The target is a DUF3253 domain-containing protein from Caulobacteraceae. Its site is largely helical, with a nonpolar patch that includes valines and alanines beside a stretch rich in charged side chains, part of which forms a loop.

Target sequence: MAVDMEAVILEVVSALPPGKSASSEEVARAADPENWRRLTGHVRGAAKGLARQGRIVILRHGKPADPETFKGVYRLRLPDAG

The binder is an antibody Fv that starts as: VH: QVQLVQSGAEVKKPGSSVKVSCKASGYTFSSHGYSWVRQAPGQGLEYLGYINPFSDTRNYNEKFKGRVTITADKSTSTAYMELSSLRSEDTAVYYCARVVYDVLTGTIYFVWGQGTMVTVSS VL: DVVMTQSPLSLPVTLGQPASISCRSSQSLLDSYGDNYLNWFQQRPGQSPRRLIYKASNRDSGVPDRFSGSGSGTDFTLKISRVEAEDVGVYYCMQTLQGPYTFGQGTKLEIK

This is the structural model for those sequences.
Amino acid sequence: MAVDMEAVILEVVSALPPGKSASSEEVARAADPENWRRLTGHVRGAAKGLARQGRIVILRHGKPADPETFKGVYRLRLPDAG
Amino acid sequence: QVQLVQSGAEVKKPGSSVKVSCKASGYTFSSHGYSWVRQAPGQGLEYLGYINPFSDTRNYNEKFKGRVTITADKSTSTAYMELSSLRSEDTAVYYCARVVYDVLTGTIYFVWGQGTMVTVSS
Amino acid sequence: DVVMTQSPLSLPVTLGQPASISCRSSQSLLDSYGDNYLNWFQQRPGQSPRRLIYKASNRDSGVPDRFSGSGSGTDFTLKISRVEAEDVGVYYCMQTLQGPYTFGQGTKLEIK
């Protein structure tokens, strides 16, 4: 992996309308549309890093999740303004 | 204002090789995948293969396996397609295309280069 | 590789009449979320291909509503409800479920 997955996440979530989120699969597809399946673990790792910095929010069941302990299916978005 | 500019037309003899270049401008080269597609005169489109400089991955259409090599040079923002052991049936316009995933539609679209005519004749 | 098969390969149509093009894939194009990764492209003479339909049935921006796509799994159809002179060209189905992506053979639409 030669390019920072954190940058891909930020680009994807910044392109979404307010109130929308992206799945880990959508981020992986943005990074490599033909070979995205192998990237989902990289997305999770990068998402945790960004969430620790407060740059994105990890969502489970529509609610913010703790980047250190969350498990299962998740979505990503920018933090709320303000 | 993303542009893909391909190298110029080529005339080749049977048995030789051709290498077509595709220079990307306007965006970061290594953040996108690039495909190669050809079209022989009066014939349909054929997908040759794909490279993604971000993940360092490649896919090749099985029909062309062993004859096609797709590479990228990040320092010049240029993708390449080389086709070896040329035959008259390889006469075609060769297109490169940037493969773009649109998160809003959940699918890809292509940004096409202008095409490169390769003519294989004795 | 996924094999895409179109029929007919040649389609002469009278202006104002409907046209229908079939596309069959060698394996299902459904993903686990129920989306079909099947696209339709139009290539007018002398031009690059233009996407008409994505995910089997969604019209791309700027595509006239006389174009519609349907089908699921392995069988797909593109319909033009009323053919206009500007519709002359070659139509391709293309799968984007898995790499390498693959095209059908193309269907040449002509006005008779």

All structures and binding effects described here are computed, and none is measured in a laboratory. Numbering runs sequentially along each chain instead of following an antibody scheme. Binder residues are labelled heavy-chain or light-chain, and unlabelled three-letter residues belong to the target. Each step mutates the reference, meaning the best design so far, and is judged against it.

Step 1 combines heavy-chain N59S, V99T and Y101D with light-chain G99K. The original asparagine hydrogen-bonds to Glu34 and Asn35, the valine rests on Pro33, the tyrosine covers Glu26, Arg29 and Ala30, and the glycine grazes Glu34. These mutations sharply weaken predicted affinity, and no reliable binding geometry emerges. One plausible cause is that an aspartate near Glu26 trades broad packing for repulsion.

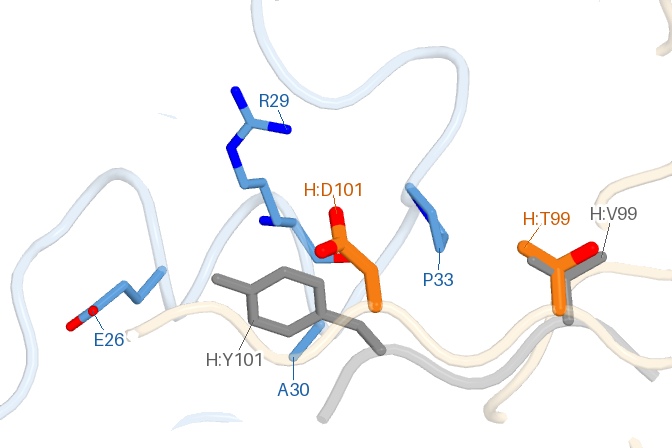
Heavy-chain Y101D and V99T are overlaid on the reference pose near Glu26, Arg29, Ala30 and Pro33, with old side chains gray, new ones orange and target residues blue. Dashes in these pictures mark polar contacts in a single prediction; a bond that most other predictions lack is treated as absent in the text.

Step 2 makes heavy-chain S55M, at a hydrogen bond to Asp32, and light-chain Y33F and Y101W, whose tyrosines respectively brush Glu25 and lie against Glu34. Against the target, they make for a much worse predicted binder. The antibody docks differently, with methionine on Val3, phenylalanine on Arg38 and tryptophan lacking a stable partner. Losing the serine hydroxyl at Asp32 may contribute.

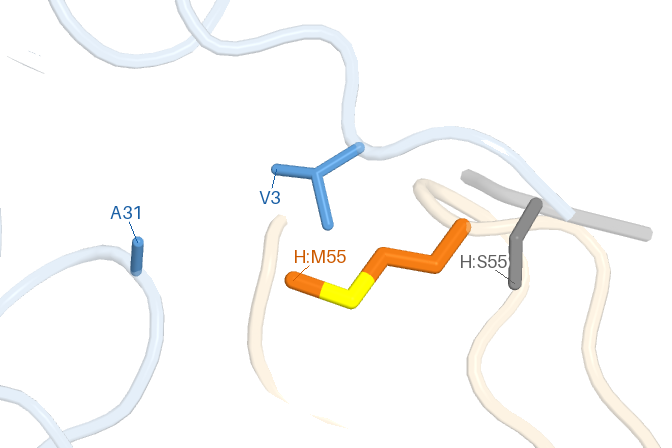
Heavy-chain S55M appears near Val3 and Ala31, with the reference overlaid on the variant's pose.

Step 3 changes two partners of Glu34, through heavy-chain N59R and light-chain Y101K, and adds heavy-chain L104F at a contact with Pro17. Versus the reference, the variant is predicted to bind far worse. The phenylalanine stays on Pro17, the arginine bonds to the backbone of Glu34, and the lysine forms a salt bridge with its side chain. However, heavy-chain Tyr47 loses Glu34, suggesting that the new charge pair cannot repay the disrupted hydrogen bonds.

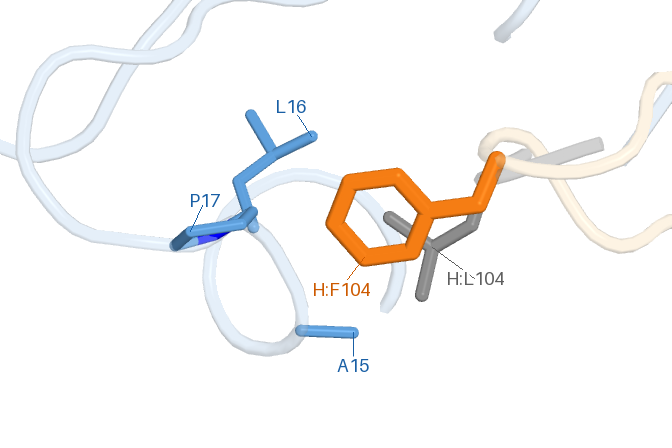
Heavy-chain L104F is shown with Ala15, Leu16 and Pro17.

Step 4 makes heavy-chain S55T and T57S in CDR-H2, where both hydroxyls bond to Asp32 and the second also to Asn35. It adds heavy-chain Y109V, at a position without lasting contact, and light-chain Y101F, against Glu34. The set improves predicted affinity, and all four mutations enter the reference.

Heavy-chain Thr55 and Ser57 keep those hydrogen bonds, while the threonine also reaches Val3 and Ala31. Light-chain Phe101 covers Pro33 as well as Glu34, and heavy-chain Tyr101 gains a bond to Glu26. Extra nonpolar contact around preserved polar bonds is a likely explanation, though no single mutation can take the credit.

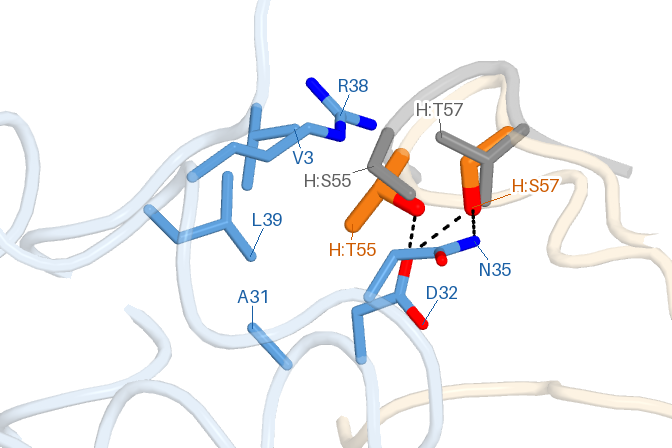
Heavy-chain S55T and T57S are shown among Val3, Ala31, Asp32, Asn35 and Arg38.

Step 5 introduces heavy-chain F29Y, N59F and Y101P. The old phenylalanine has no stable contact, the asparagine bonds to Glu34 and Asn35, and the tyrosine spans Glu26, Arg29 and Ala30. The result is a much worse binder in the model. Heavy-chain Tyr29 only skims Glu11, heavy-chain Phe59 finds no partner, and the proline retains just Ala30. Giving up both hydrogen bonds and aromatic packing probably explains the drop.

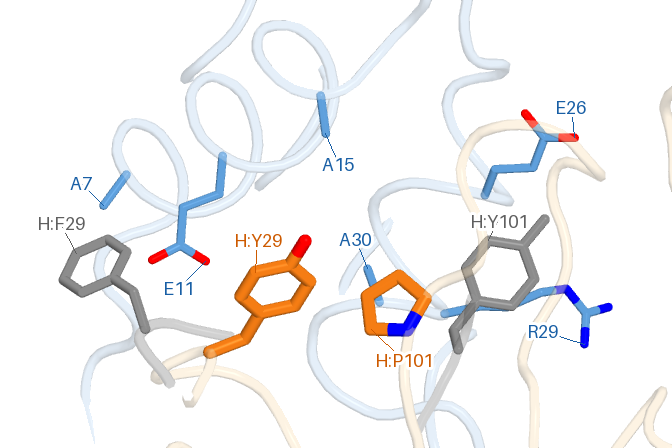
Heavy-chain Y101P and F29Y are shown with Glu11, Glu26, Arg29 and Ala30.

Step 6 joins heavy-chain Y50I to light-chain L97I and F101H. The tyrosine bonds to Asp32, the leucine's backbone bonds to Arg29 and Trp36, and the phenylalanine lies on Pro33 and Glu34. Compared with the reference, this design is expected to bind far worse. It cannot be placed with confidence, so the missing hydroxyl at Asp32 is only a suspect.

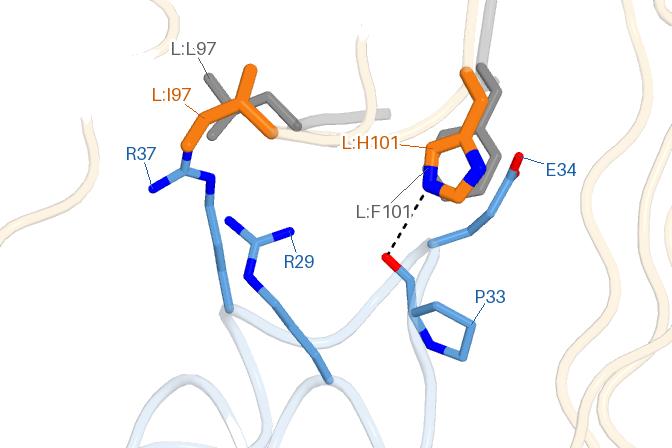
Light-chain F101H and L97I are shown with Arg29, Pro33, Glu34 and Arg37.

Step 7 makes heavy-chain S35R, N52D, R58I and L104N. The serine bonds to Glu34, and the asparagine bonds to the Ala31 backbone while resting on Asp32. The arginine grazes Asn35, as the leucine does Ala15 through Pro17. Predicted affinity falls steeply. Heavy-chain Arg35 pairs with Glu34, but heavy-chain Tyr47 loses that residue, and the new isoleucine and asparagine hold nothing steadily. Heavy-chain Asp52 sits close to Asp32, where it is probably repelled.

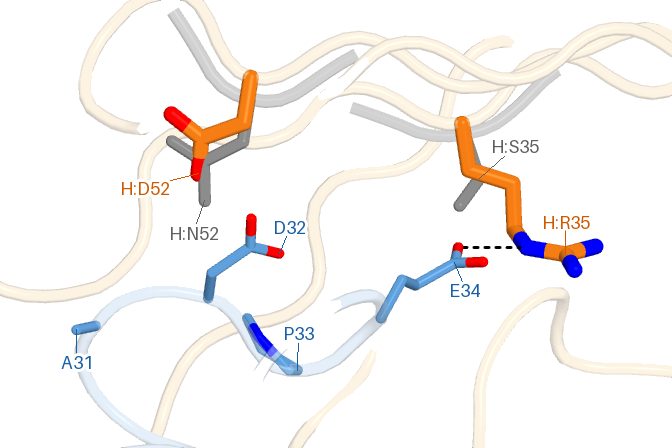
Heavy-chain N52D and S35R are shown beside Ala31, Asp32, Pro33 and Glu34.

Step 8 tests heavy-chain F54L, whose ring covers Val3, Val8 and Ala31, with light-chain L97V and Q98E. The light-chain leucine bonds through its backbone to Arg29 and Trp36, and the glutamine bonds to Arg37. These make for an essentially unchanged predicted binder, and the reference stays. Heavy-chain Leu54 keeps Val3 and Ala31, the valine keeps Trp36, and the glutamate forms a salt bridge with Arg37. Small losses and gains may cancel.

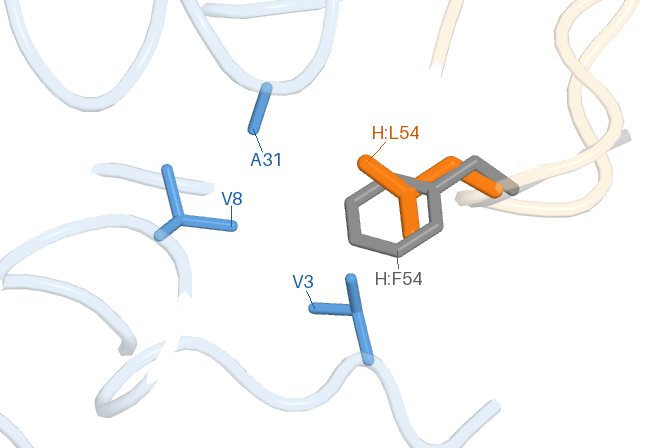
Heavy-chain F54L is shown with Val3, Val8 and Ala31.

Step 9 alters two hydrogen-bond partners of Asp32 through heavy-chain Y50H and S57V, and adds light-chain T96I at a faint contact with Arg29. Versus the reference, modelled binding is far worse. The histidine keeps only Glu34, the valine and isoleucine make glancing contacts, and heavy-chain Thr55 also lets go of Asp32. Stripping donors from this carboxylate is likely costly, because an enclosed charge needs partners to replace water.

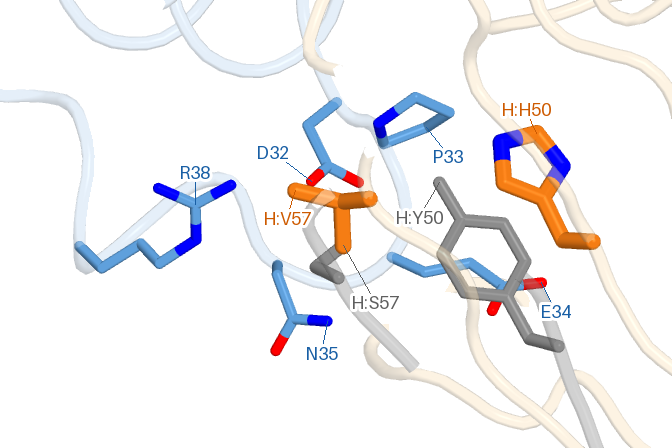
Heavy-chain Y50H and S57V are shown with Asp32, Glu34, Asn35 and Arg38.

Step 10 combines heavy-chain F54A, on the nonpolar patch, with light-chain S32L, Y33R and G99M. The serine bonds to Glu25, the tyrosine lies against Ser23, Glu25 and Val73, and the glycine shares a backbone hydrogen bond with Glu34. The combination greatly weakens computed affinity and yields no dependable pose. Alanine may be too small for the patch, and methionine may crowd Glu34.

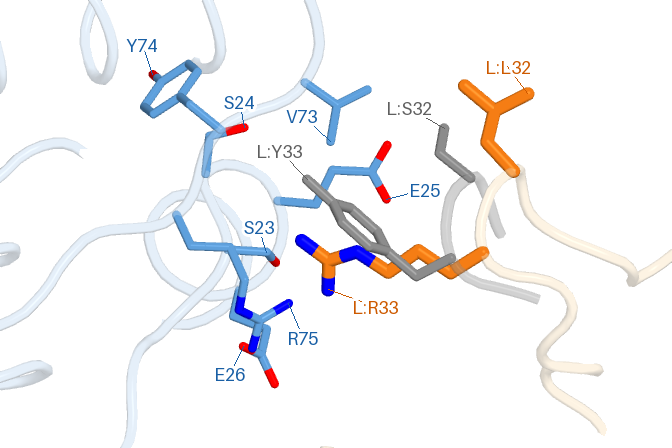
Light-chain Y33R and S32L are overlaid on the reference pose near Ser23, Glu25, Val73 and Arg75.

Step 11 makes heavy-chain S35R and N52G with light-chain L97I, at positions that hydrogen-bond respectively to Glu34, to Ala31, and to Arg29 and Trp36. This makes for a far poorer predicted binder. The glycine and isoleucine keep only faint contacts. As in step 7, the arginine pairs with Glu34 while heavy-chain Tyr47 loses it, so the long side chain may displace an existing partner.

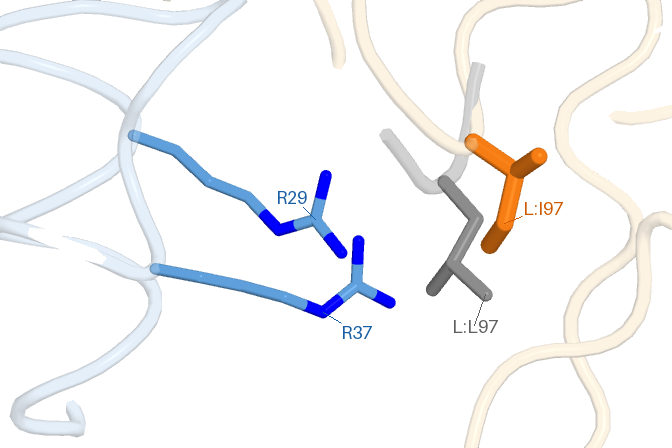
Light-chain L97I is shown with Arg29 and Arg37.

Step 12 brings together heavy-chain F29S, N52L and R58T and the light-chain reversion F101Y. Of the old residues, the asparagine holds Ala31 and Asp32 and the light-chain phenylalanine covers Pro33 and Glu34, while the others touch little or nothing. The variant is predicted to bind far worse than the reference, and its placement is uncertain. Leucine, like aspartate and glycine before it, lacks the amide that donates to the Ala31 backbone, which may be their shared problem.

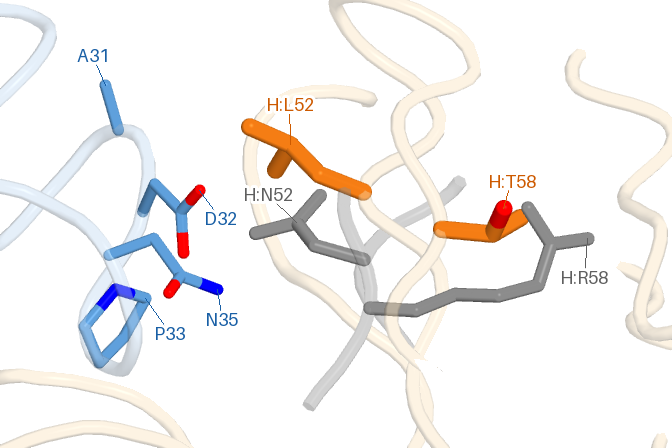
Heavy-chain N52L and R58T are shown with Ala31, Asp32, Pro33 and Asn35.

Step 13 makes heavy-chain S30H, D56V and V103L with light-chain G99N. The serine has no stable partner, the aspartate grazes Met1, the valine nestles against Val12 and Leu16, and the glycine bonds backbone to backbone with Glu34. Expected affinity drops sharply. The histidine reaches Glu11 and Ala30, and the asparagine bonds to Glu34 and Asn35, but the leucine misses Leu16 and heavy-chain Tyr101 loses its bond to Glu26. These mixed changes do not readily explain so large a fall.

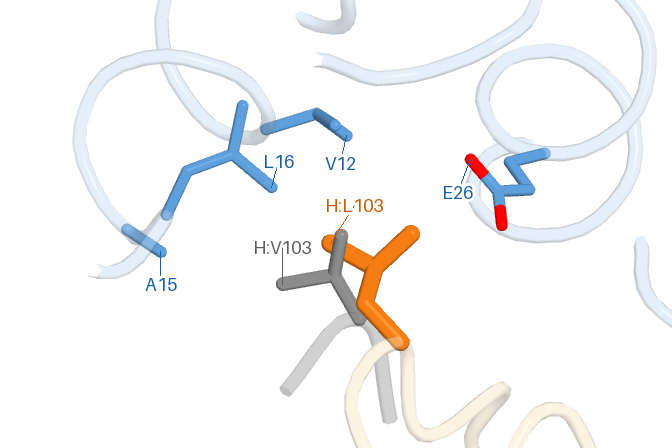
Heavy-chain V103L is shown with Val12, Ala15, Leu16 and Glu26.

Step 14 replaces three light-chain aromatics through Y33D, Y37N and F101L. The first lies on Ser23, Glu25 and Val73, the second on Arg29, and the third on Pro33 and Glu34. Against the target, they make for a better predicted binder, and all three enter the reference.

Light-chain Asp33 forms a salt bridge with Arg75, despite sitting near Glu26. Arg29 gains a hydrogen bond with light-chain Asn37 and a salt bridge with light-chain Asp31, while the leucine stays against Glu34. The gain plausibly comes from giving the target's arginines polar partners, although the mutations are not tested separately.

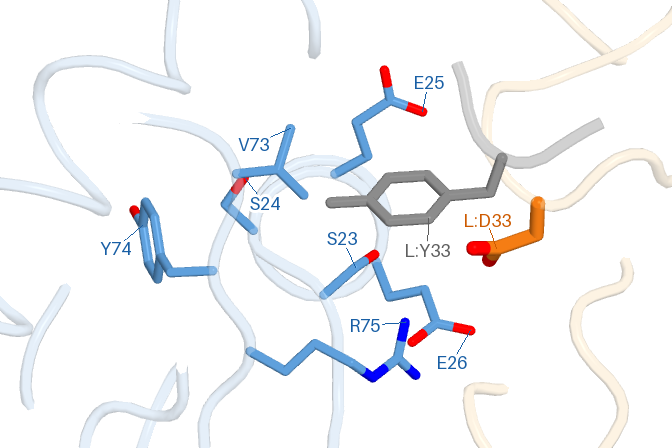
Light-chain Y33D is shown with Ser23, Glu25, Glu26, Val73 and Arg75.

Step 15 makes heavy-chain F29S, S57V and V103Y with light-chain N37S. The phenylalanine now rests on Ala7 and Glu11, the serine bonds to Asp32 and Asn35, the valine meets Val12 and Leu16, and the asparagine bonds to Arg29. Versus the reference, computed binding is far worse, with no trustworthy pose. A hydroxyl is again removed beside Asp32, and tyrosine may be too bulky for the valine's place.

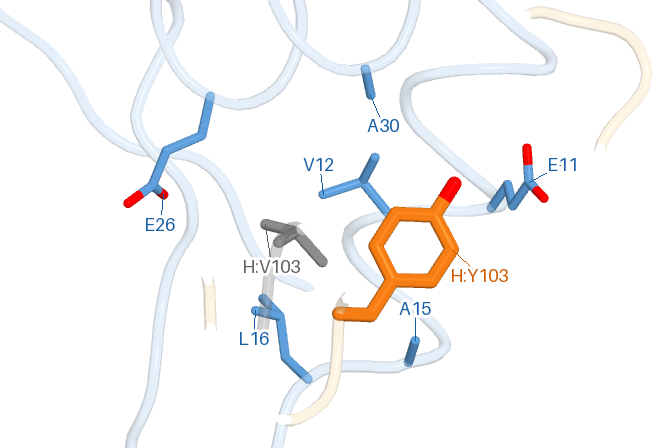
Heavy-chain V103Y is shown with Glu11, Val12, Ala15, Leu16 and Glu26.

Step 16 combines heavy-chain H32Y, at a position without stable contact, heavy-chain F54L, on Val3, Val8 and Ala31, and light-chain L97V, at a backbone bond to Trp36. This leaves predicted affinity about as it is, and the reference stays. The tyrosine finds no partner, the leucine gives up Val8, and the valine keeps the bond. As in step 8, leucine seems to cover enough of the patch.

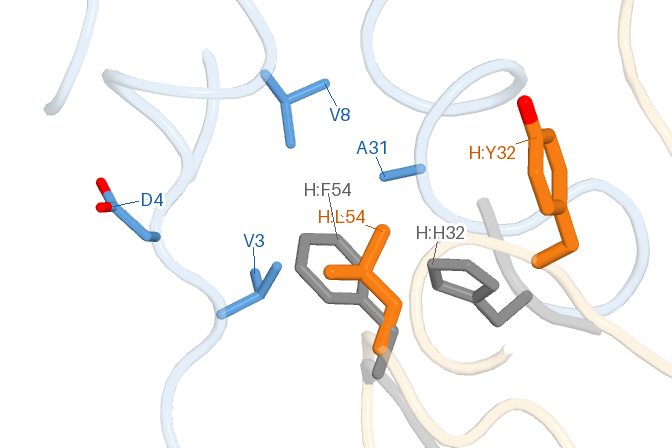
Heavy-chain F54L and H32Y are shown with Val3, Asp4, Val8 and Ala31.

The best design overall comes from step 14 and is predicted to bind far better than the start, with a confidently modelled interface. It carries heavy-chain S55T, T57S and Y109V and light-chain Y33D, Y37N and Y101L.

Final sequence: VH: QVQLVQSGAEVKKPGSSVKVSCKASGYTFSSHGYSWVRQAPGQGLEYLGYINPFTDSRNYNEKFKGRVTITADKSTSTAYMELSSLRSEDTAVYYCARVVYDVLTGTIVFVWGQGTMVTVSS VL: DVVMTQSPLSLPVTLGQPASISCRSSQSLLDSDGDNNLNWFQQRPGQSPRRLIYKASNRDSGVPDRFSGSGSGTDFTLKISRVEAEDVGVYYCMQTLQGPLTFGQGTKLEIK

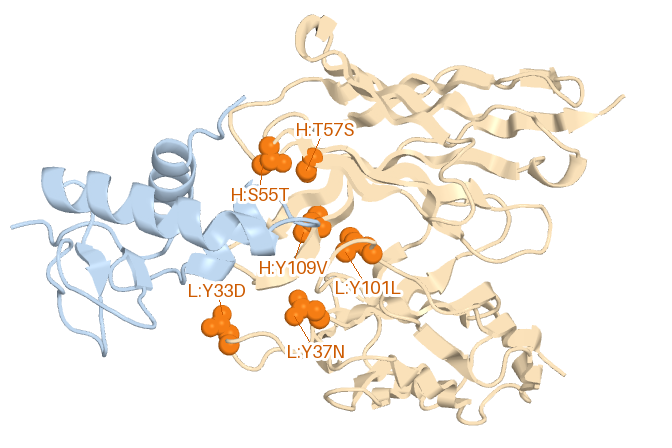
The final complex shows the target in pale blue and the binder in pale orange, with side chains that differ from the start as orange spheres.

The predictions favor a binder that surrounds the target's Ala31 to Asn35 stretch with neutral hydrogen-bonding groups: hydroxyls from heavy-chain Tyr47, Tyr50, Thr55 and Ser57, and amides from heavy-chain Asn52 and Asn59. Nearby, they favor phenylalanine or leucine at heavy-chain 54 for the Val3 patch, valine at heavy-chain 103 for Val12 and Leu16, and tyrosine at heavy-chain 101 across Glu26, Arg29 and Ala30.

On the light chain, they favor aspartates at 31 and 33 and asparagine at 37 facing Arg29 and Arg75, glycine at 99, and leucine or phenylalanine at 101. Since mutations come in groups, each preference is an inference. The predictions argue against removing donors from Asp32, placing an acid beside it, or pushing arginine or lysine toward Glu34, even when a salt bridge results.